# Reading the interface between a minibinder and a capsular polysaccharide biosynthesis protein

The target was a capsular polysaccharide biosynthesis protein from Alphaproteobacteria, possibly a single domain of it: MGEPYFLFPLQLDSDAQIRLHSPFAGIAHAIRLVVSSFAAHAPAGTRLVLKEHPLDNGVRDWRQITTDMAALFGVEDRVDYLAWGDIQAVTRGSQGVVTINSTSGTFALAAGVPVVVLGHAVYDIPELTYQGGLDGFWSAPMPPDPETFAAFRRVLVERCLIPGGFFSEDALDSVVHHAIVRLEGRNIKAD

The starting design was an 88-residue minibinder: MREENLKRLAEKVEKLAEKTGDEKLIKQVRRVRKLGASSSVIFPYVYLAEKIAEGKYEESYKEEALEILEEIKEEIGPEEFADYSVLN

The two are predicted to dock like this:
Amino acid sequence: MGEPYFLFPLQLDSDAQIRLHSPFAGIAHAIRLVVSSFAAHAPAGTRLVLKEHPLDNGVRDWRQITTDMAALFGVEDRVDYLAWGDIQAVTRGSQGVVTINSTSGTFALAAGVPVVVLGHAVYDIPELTYQGGLDGFWSAPMPPDPETFAAFRRVLVERCLIPGGFFSEDALDSVVHHAIVRLEGRNIKAD
Amino acid sequence: MREENLKRLAEKVEKLAEKTGDEKLIKQVRRVRKLGASSSVIFPYVYLAEKIAEGKYEESYKEEALEILEEIKEEIGPEEFADYSVLN
Repeated sequence: MGEPYFLFPLQLDSDAQIRLHSPFAGIAHAIRLVVSSFAAHAPAGTRLVLKEHPLDNGVRDWRQITTDMAALFGVEDRVDYLAWGDIQAVTRGSQGVVTINSTSGTFALAAGVPVVVLGHAVYDIPELTYQGGLDGFWSAPMPPDPETFAAFRRVLVERCLIPGGFFSEDALDSVVHHAIVRLEGRNIKAD
Repeated sequence: MREENLKRLAEKVEKLAEKTGDEKLIKQVRRVRKLGASSSVIFPYVYLAEKIAEGKYEESYKEEALEILEEIKEEIGPEEFADYSVLN
């Protein structure tokens, strides 16, 4: 936490969003890509933190895969793997978040943390996410525009309102995920 | 048996990388070798074999790298291999 760091919160390897909306067959290839890019392009003195999904079933050893790739690229002393911990606190403390297309990316945006998306996500738009690609992200992460995020959030709430609900952080993640799906459907229908 | 086969395939990749004379690949081999010869380290060797197959080296090196990749795929299964490989 003392040194600046970037966060890559892992999605579940079985997450249908990876297969449907990204070039990755699973998260192993994404880990390889992210660690490789970090090793080649991130400023000296920065760290990369991978955070295990809280529902991970332990079938694949993502810590070992991360450690092996970090060693391959010569950055084993700059890469950390967290099996547990407060994802919201780790996100807020980061210099930026790398994600395939996780809905948790919207939490990072709400916290004003720069985000780069490797796959396809509805929130991956100018003024919200970094548009310069992963290799450029490490040296020039740009935070989301607060007015653009507020407008994006208003559109989600208005078009995907959950009747009678009070928002908690868990409820907010669900609402944002559901709203993203509805916005994609409306855009496809060209209303 | 799986572990012994993967260790043998990893050693084949190490030797092939050394034959290339490419200092970047050889440096990467040295880093990965320090991790040990357990079956969990085969994933970096997939990366190395793919780099040899894609690189501007002798055609025989490309052919050997592709053969090793196919043997790794047989050992770990097509689903896990597809997760690691960019040559799918």

The site had a largely hydrophobic helical face, formed by the target's Ile65, Met69, Ala71, Leu72 and Phe73 and bordered by Gln64 and Asp68. Binder helices 2 and 3 lay against this face. Binder helix 5 reached a more polar region, where the target's Gly26, Ala28 and His29 lay near Asp13, Arg32 and Arg60.

All structures and binding effects here came from prediction, not from laboratory measurement. Each step mutated the parent, meaning the best design up to that point.

## The helical face and its polar margins

The first step was Val41Arg/Tyr47Met. Binder Val41, in the loop before helix 3, only grazed the target's Asp68, while Tyr47, in helix 3, lay against the target's Arg32, Leu72 and Phe73. Incorporating the pair was predicted to boost affinity, and the variant became the parent. Arg41 formed a salt bridge with Asp68, Met47 kept the tyrosine's partners and added Met69, and binder Ser40 gained a hydrogen bond to the target's Gln64. The new charge pair was a plausible benefit, but this step could not separate the two mutations.

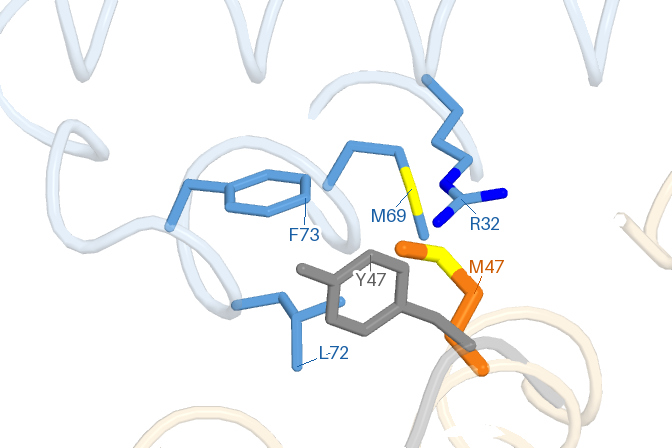
Tyr47Met beside the target's Arg32, Met69, Leu72 and Phe73, with the old side chain gray, the new one orange and target residues blue. Throughout, dashed lines are the polar contacts of just the one model drawn; the text goes by what most predictions agree on, which may be fewer bonds.

Next came Ser40Leu/Asp83Ala. Besides the bond from Ser40 to Gln64, this involved binder Asp83 in helix 5, which hydrogen-bonded to the target backbone at Gly26, Ala28 and His29 and paired with Arg60. In this variant, predicted recognition of the target was far poorer than in the parent. Both new residues made only glancing contact, and binder Tyr84 lost its hold on Arg60. Neither side chain can hydrogen-bond, so either mutation could have been costly.

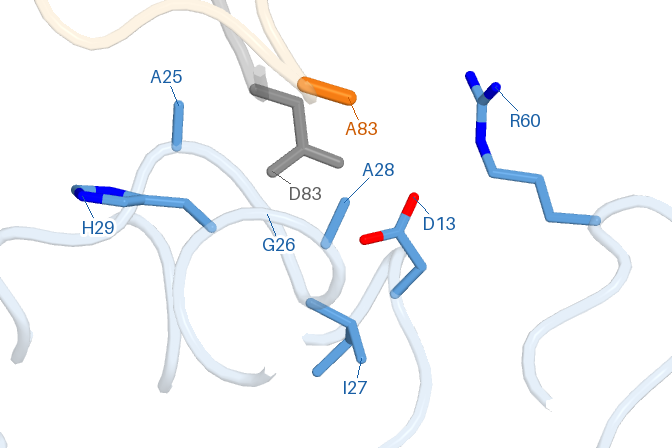
Asp83Ala with the target's Gly26, Ala28, His29 and Arg60.

Arg41Lys/Pro44Arg changed the binder's salt-bridge partner for Asp68 and a helix 3 proline that rested on the target's Asp68 and Met69. With these mutations, predicted affinity fell sharply. No reliable binding arrangement emerged, so there were no new contacts to read. A long, charged residue may have fitted badly in the proline's compact space, although the lysine could also have been responsible.

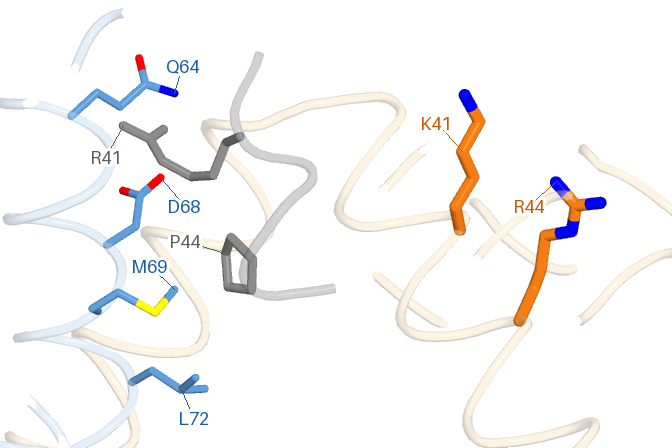
Arg41Lys/Pro44Arg laid onto the earlier design's pose, near the target's Gln64, Asp68, Met69 and Leu72.

Leu35Glu replaced a binder helix 2 residue that covered the target's Thr67, Asp68 and Ala71. Set against the parent, the variant was computed to bind less well. Glu35 found no consistent partner, and the bond between Ser40 and Gln64 disappeared. The mutation probably gave up useful nonpolar packing while bringing a negative charge toward Asp68.

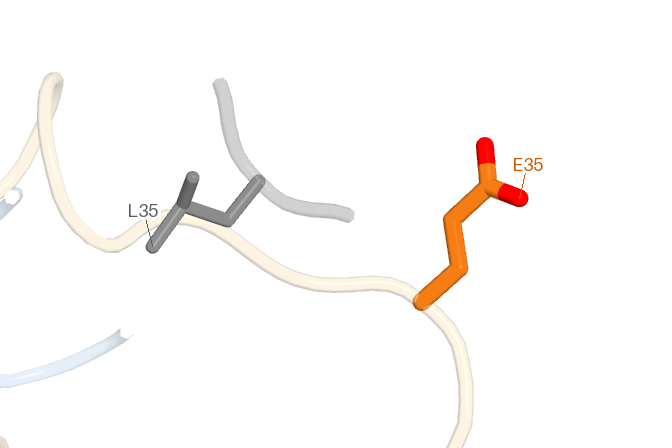
Leu35Glu, with the old binder laid onto the new pose and no target residue close enough to be drawn.

## Helices 3 and 5, around the target's Ala28 and Arg32

Asp83Met changed only the binder aspartate that linked the target's backbone and Arg60. Incorporating it was predicted to reduce affinity severely, and the binder had no dependable placement. Methionine cannot form a salt bridge and is a weak hydrogen-bond acceptor, so it was presumably a poor substitute in this polar network.

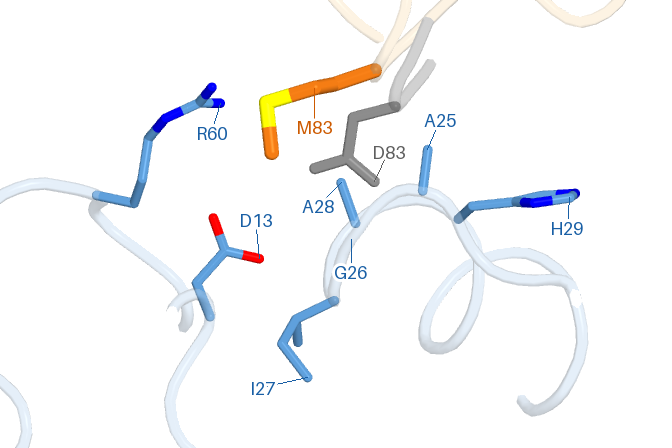
Asp83Met with the target's Asp13, Gly26, Ala28, His29 and Arg60.

Phe43Trp/Asp83Glu lengthened that same aspartate and enlarged binder Phe43, which sat in helix 3 among the target's Ala28, Arg32, Ile65 and Met69. Modelled recognition was much poorer than in the parent, again without a trustworthy complex. Tryptophan may have been too bulky, or glutamate may have placed its charge beyond the aspartate's partners. The double mutation left both possibilities open.

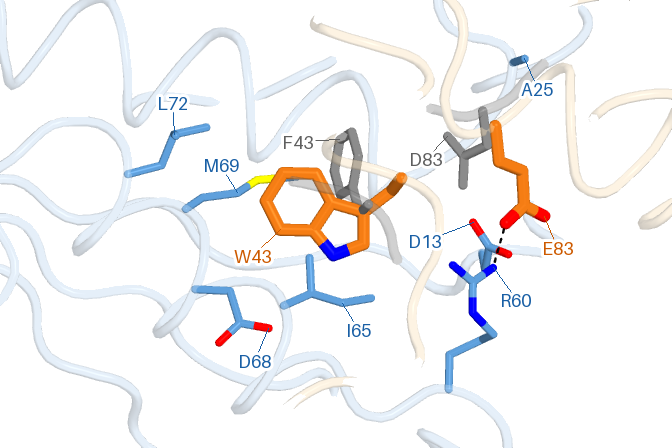
Phe43Trp/Asp83Glu with target residues including Asp13, Arg60, Ile65 and Met69.

Phe43Met put a flexible chain in place of the ring between those same target residues. Predicted affinity rose, and the mutation was carried forward. Met43 kept Ala28, Arg32 and Met69 as neighbours but no longer touched Ile65. Since it gained no partner, the benefit may have come from fit: methionine can bend to follow a surface that a rigid ring cannot.

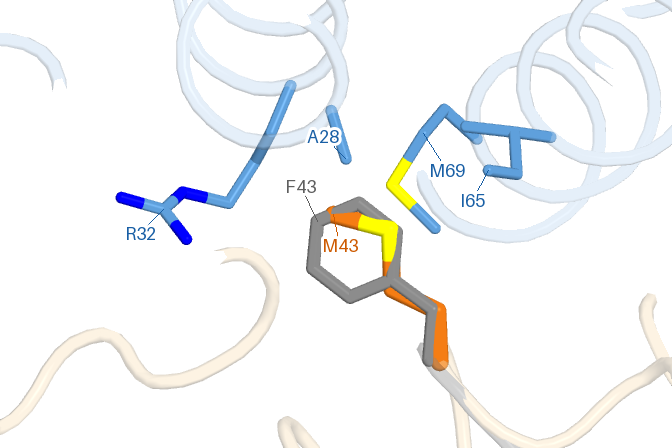
Phe43Met among the target's Ala28, Arg32, Ile65 and Met69.

Tyr84Met replaced a binder helix 5 residue that leaned on the target's Ala28 and hydrogen-bonded to Arg60. Compared with the parent, its computed binding was inferior. Met84 lost both contacts, and a hydrogen bond from its backbone to the target's Arg32, together with a salt bridge from binder Glu50 to that arginine, did not compensate. Tyrosine probably suited the position because it combines a packing surface with a polar tip.

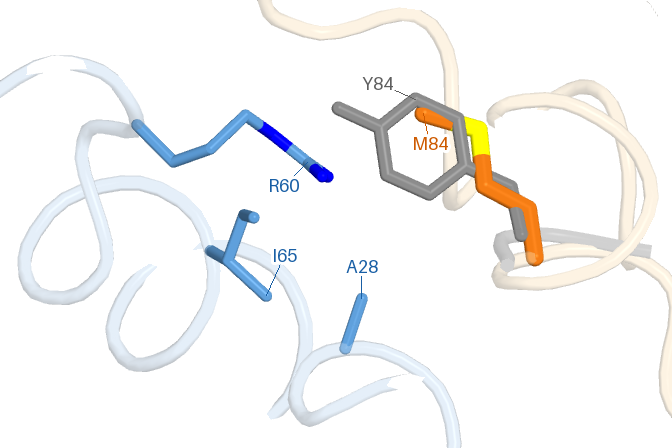
Tyr84Met near the target's Ala28, Arg60 and Ile65.

Glu80Met altered another binder helix 5 residue, one that lay against the target's Arg60. Incorporating it was predicted to cause a large drop in affinity. Met80 still touched Arg60, but binder Leu35 and Pro44 lost contact with the target's Thr67 and Leu72, respectively. Removing a negative charge near the arginine may have mattered, though the contacts did not explain the size of the effect.

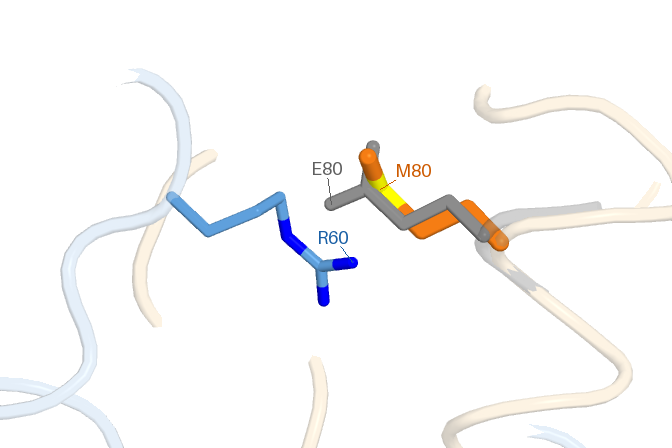
Glu80Met beside the target's Arg60.

Met47Tyr restored the starting residue where the binder's methionine touched the target's Arg32, Met69, Leu72 and Phe73. Predicted recognition improved over the parent, and this variant took its place. Tyr47 gave up Met69 but kept the rest, perhaps because a broad ring fitted well between arginine and phenylalanine. The result suggested that Arg41 had supplied the gain in the first step, although the arrival of Met43 could also have changed the preference at position 47.

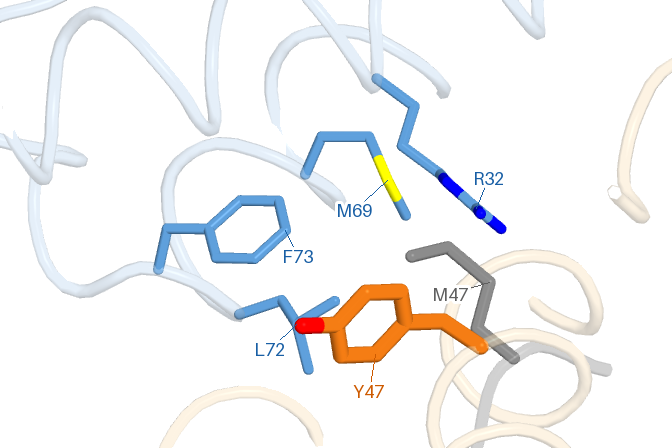
Met47Tyr with the target's Arg32, Met69, Leu72 and Phe73.

## Helix 2 and the loop that follows it

Arg41Lys, now made alone, changed the binder side chain paired with the target's Asp68 while preserving its charge. Modelled affinity fell steeply. Lys41 still touched Asp68 but formed no salt bridge, and hydrogen bonds from binder Ser40 to Gln64 and from Asp83 to Ala28 were lost. Arginine's longer reach and forked head probably engaged the carboxylate in a way lysine could not. This mutation may therefore have accounted for much of the loss with Arg41Lys/Pro44Arg.

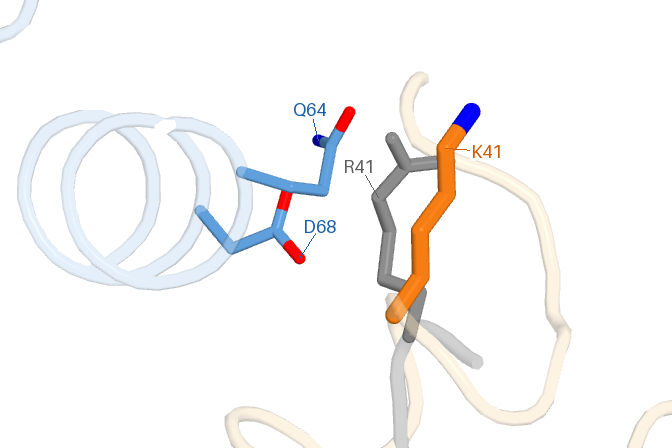
Arg41Lys near the target's Gln64 and Asp68.

Arg31Lys made the same exchange in binder helix 2, where arginine lay over the target's Ala71 and Gly74 and hydrogen-bonded to the backbone of Leu72. Set against the parent, the variant was predicted to be far inferior. Lys31 kept the packing and gained a salt bridge with the target's Glu76, but lost the backbone bond. Arginine may have capped the end of the target helix, a role that the new charge pair apparently could not replace.

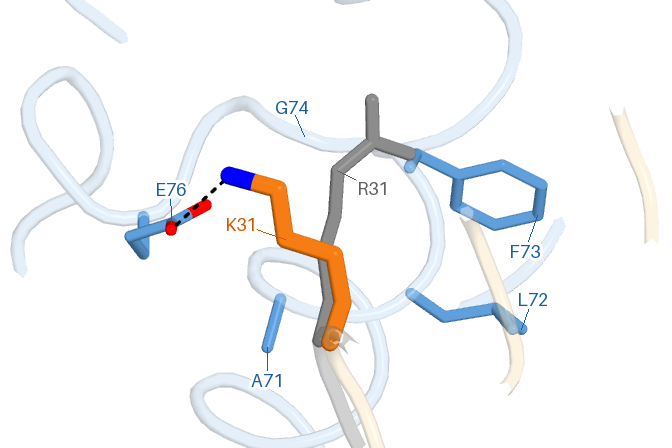
Arg31Lys with the target's Ala71, Leu72, Gly74 and Glu76.

Gln28Leu placed a nonpolar residue where the binder's glutamine met the target's Leu72. Incorporating it was predicted to weaken binding greatly. Leu28 still touched Leu72, and binder Arg31 now packed there too, but Pro44 and Leu48 lost that contact and Arg31 left Ala71. The branched side chain may have disturbed the way the binder's helices enclosed Leu72.

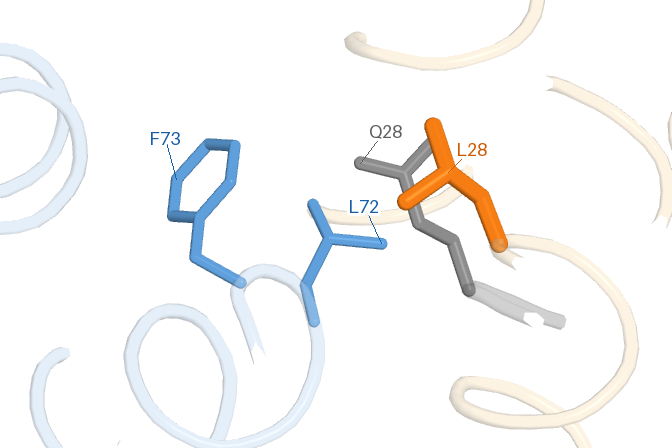
Gln28Leu beside the target's Leu72 and Phe73.

Ser38Gly removed a binder loop side chain that only brushed the target's Gln64. Predicted recognition was about equal to that of the parent, which was retained. Gly38 had no lasting contact with the target, suggesting that the serine had contributed little.

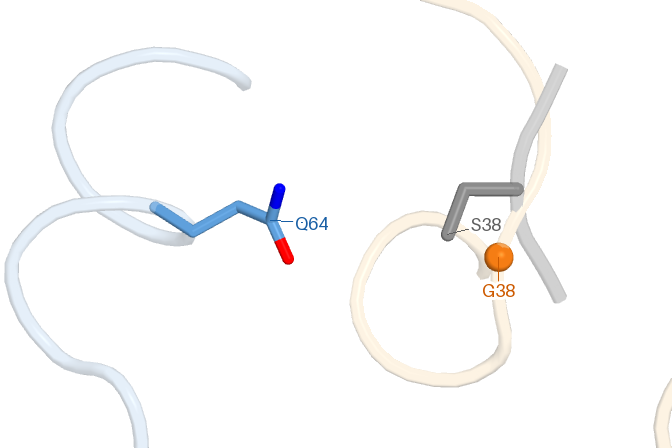
Ser38Gly near the target's Gln64.

Arg41Leu exchanged the binder's charged partner for Asp68 for a hydrophobic residue. Computed affinity fell. Leu41 settled against the target's Gln64 and Ile65, while the salt bridge and the Ser40 hydrogen bond were lost. The alternative packing may explain why leucine cost less than lysine, although neither matched arginine.

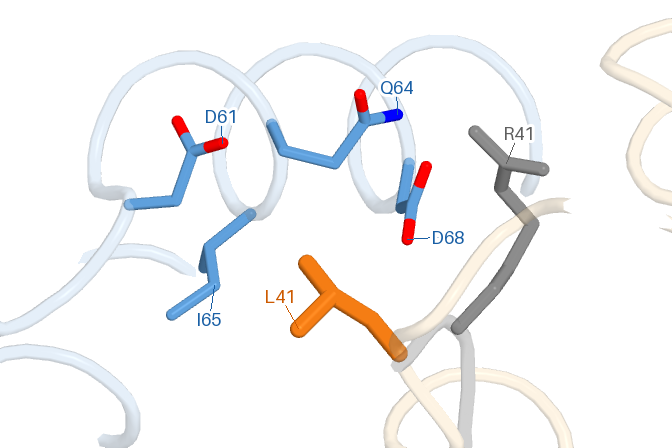
Arg41Leu with the target's Gln64, Ile65 and Asp68.

## Helix 5 and the C-terminal tail

Asp83Lys reversed the charge of the binder residue that bonded to the target backbone and Arg60 while sitting close to the like-charged Asp13. Against the parent, its predicted binding was inferior. Lys83 paired with Asp13, touched Ala25 and kept the backbone-to-backbone bond with His29, while binder Glu80 formed a salt bridge to Arg60. However, the other bonds to the target backbone were gone, and the lysine lay near Arg60's positive charge. The new charge pairs probably compensated in part, making lysine less damaging than methionine.

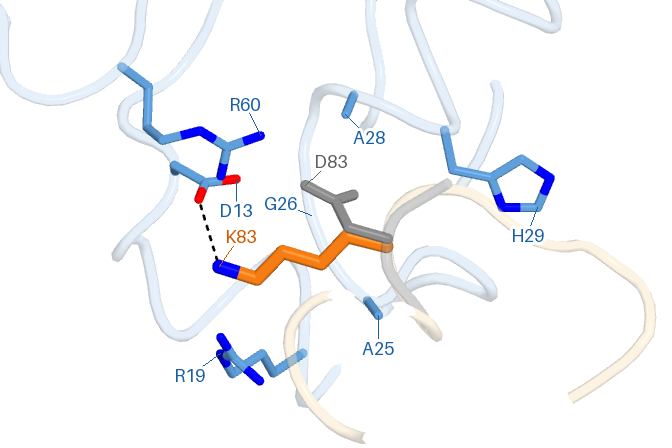
Asp83Lys with the target's Asp13, Ala25, His29 and Arg60.

Tyr84Trp enlarged the binder ring that touched Ala28 and hydrogen-bonded to Arg60, at a position whose backbone bonded to the target's Arg32. Incorporating it was predicted to reduce affinity sharply. Trp84 kept Ala28 and the backbone bond but merely rested against Arg60, and neighbouring Asp83 lost hydrogen bonds to Ala28 and His29. Like methionine, tryptophan lacked the hydroxyl, and its bulk may also have displaced the aspartate.

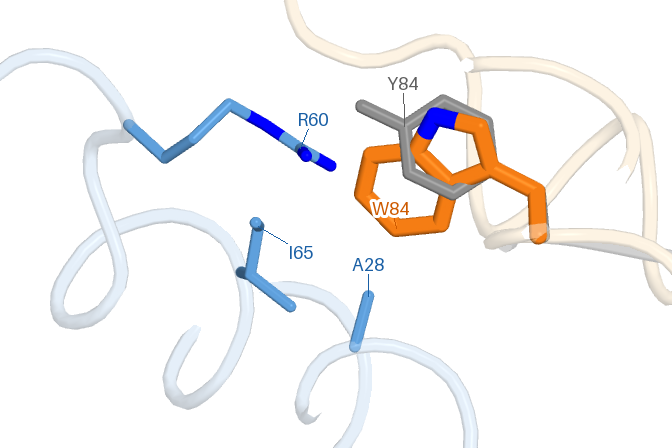
Tyr84Trp near the target's Ala28, Arg60 and Ile65.

Val86Pro changed a residue in the binder's tail that lay against the target's His29. Predicted recognition improved over the parent, and the mutation was kept. Pro86 touched the same histidine, so the contacts did not explain the gain. Proline restricts the backbone and may have steadied the tail in a suitable shape.

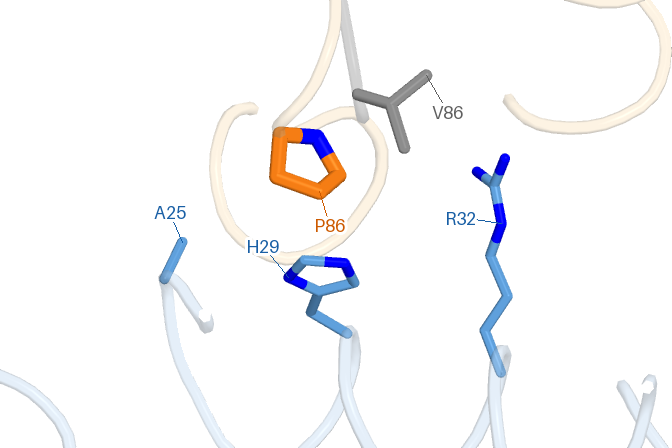
Val86Pro with the target's Ala25, His29 and Arg32.

## The complex and what the target wants

The best design overall was Val41Arg/Phe43Met/Val86Pro. It had a confidently modelled interface and was predicted to bind far better than the starting design.

Its sequence was: MREENLKRLAEKVEKLAEKTGDEKLIKQVRRVRKLGASSSRIMPYVYLAEKIAEGKYEESYKEEALEILEEIKEEIGPEEFADYSPLN

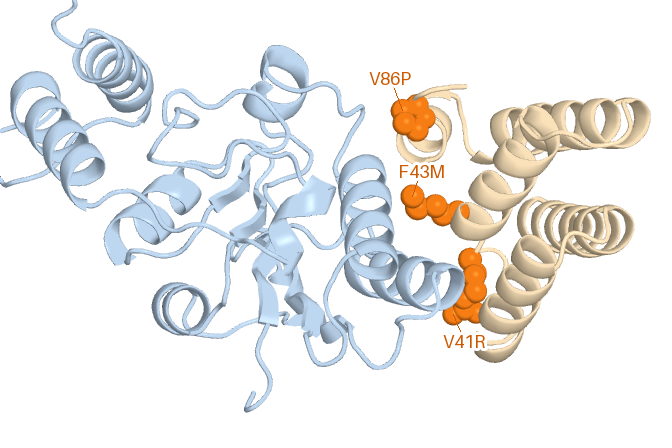
The whole final complex, with the target pale blue, the binder pale orange and side chains that differ from the start as orange spheres.

On the helical face, the predictions favored enclosing the target's Leu72 with binder Gln28, Val32, Pro44, Tyr47 and Leu48, of which Val32 and Leu48 were never varied. They favored nonpolar leucine at binder position 35, flexible methionine at 43 and, alongside that methionine, tyrosine at 47. At the edges they favored arginines, with Arg41 pairing with the target's Asp68 and Arg31 bonding to the backbone of Leu72.

In the polar region, the predictions favored a short acidic side chain at binder position 83 to meet the target backbone and Arg60. They supported it with Glu80 beside Arg60, the hydroxyl of Tyr84 bonded to that arginine, and Pro86 against His29.

The changes to avoid, by these predictions, were lysine in place of either arginine, an acid at binder position 35, a reversed charge at 83, tryptophan at 84, and hydrophobic replacements for the polar residues at 28, 41, 80, 83 and 84.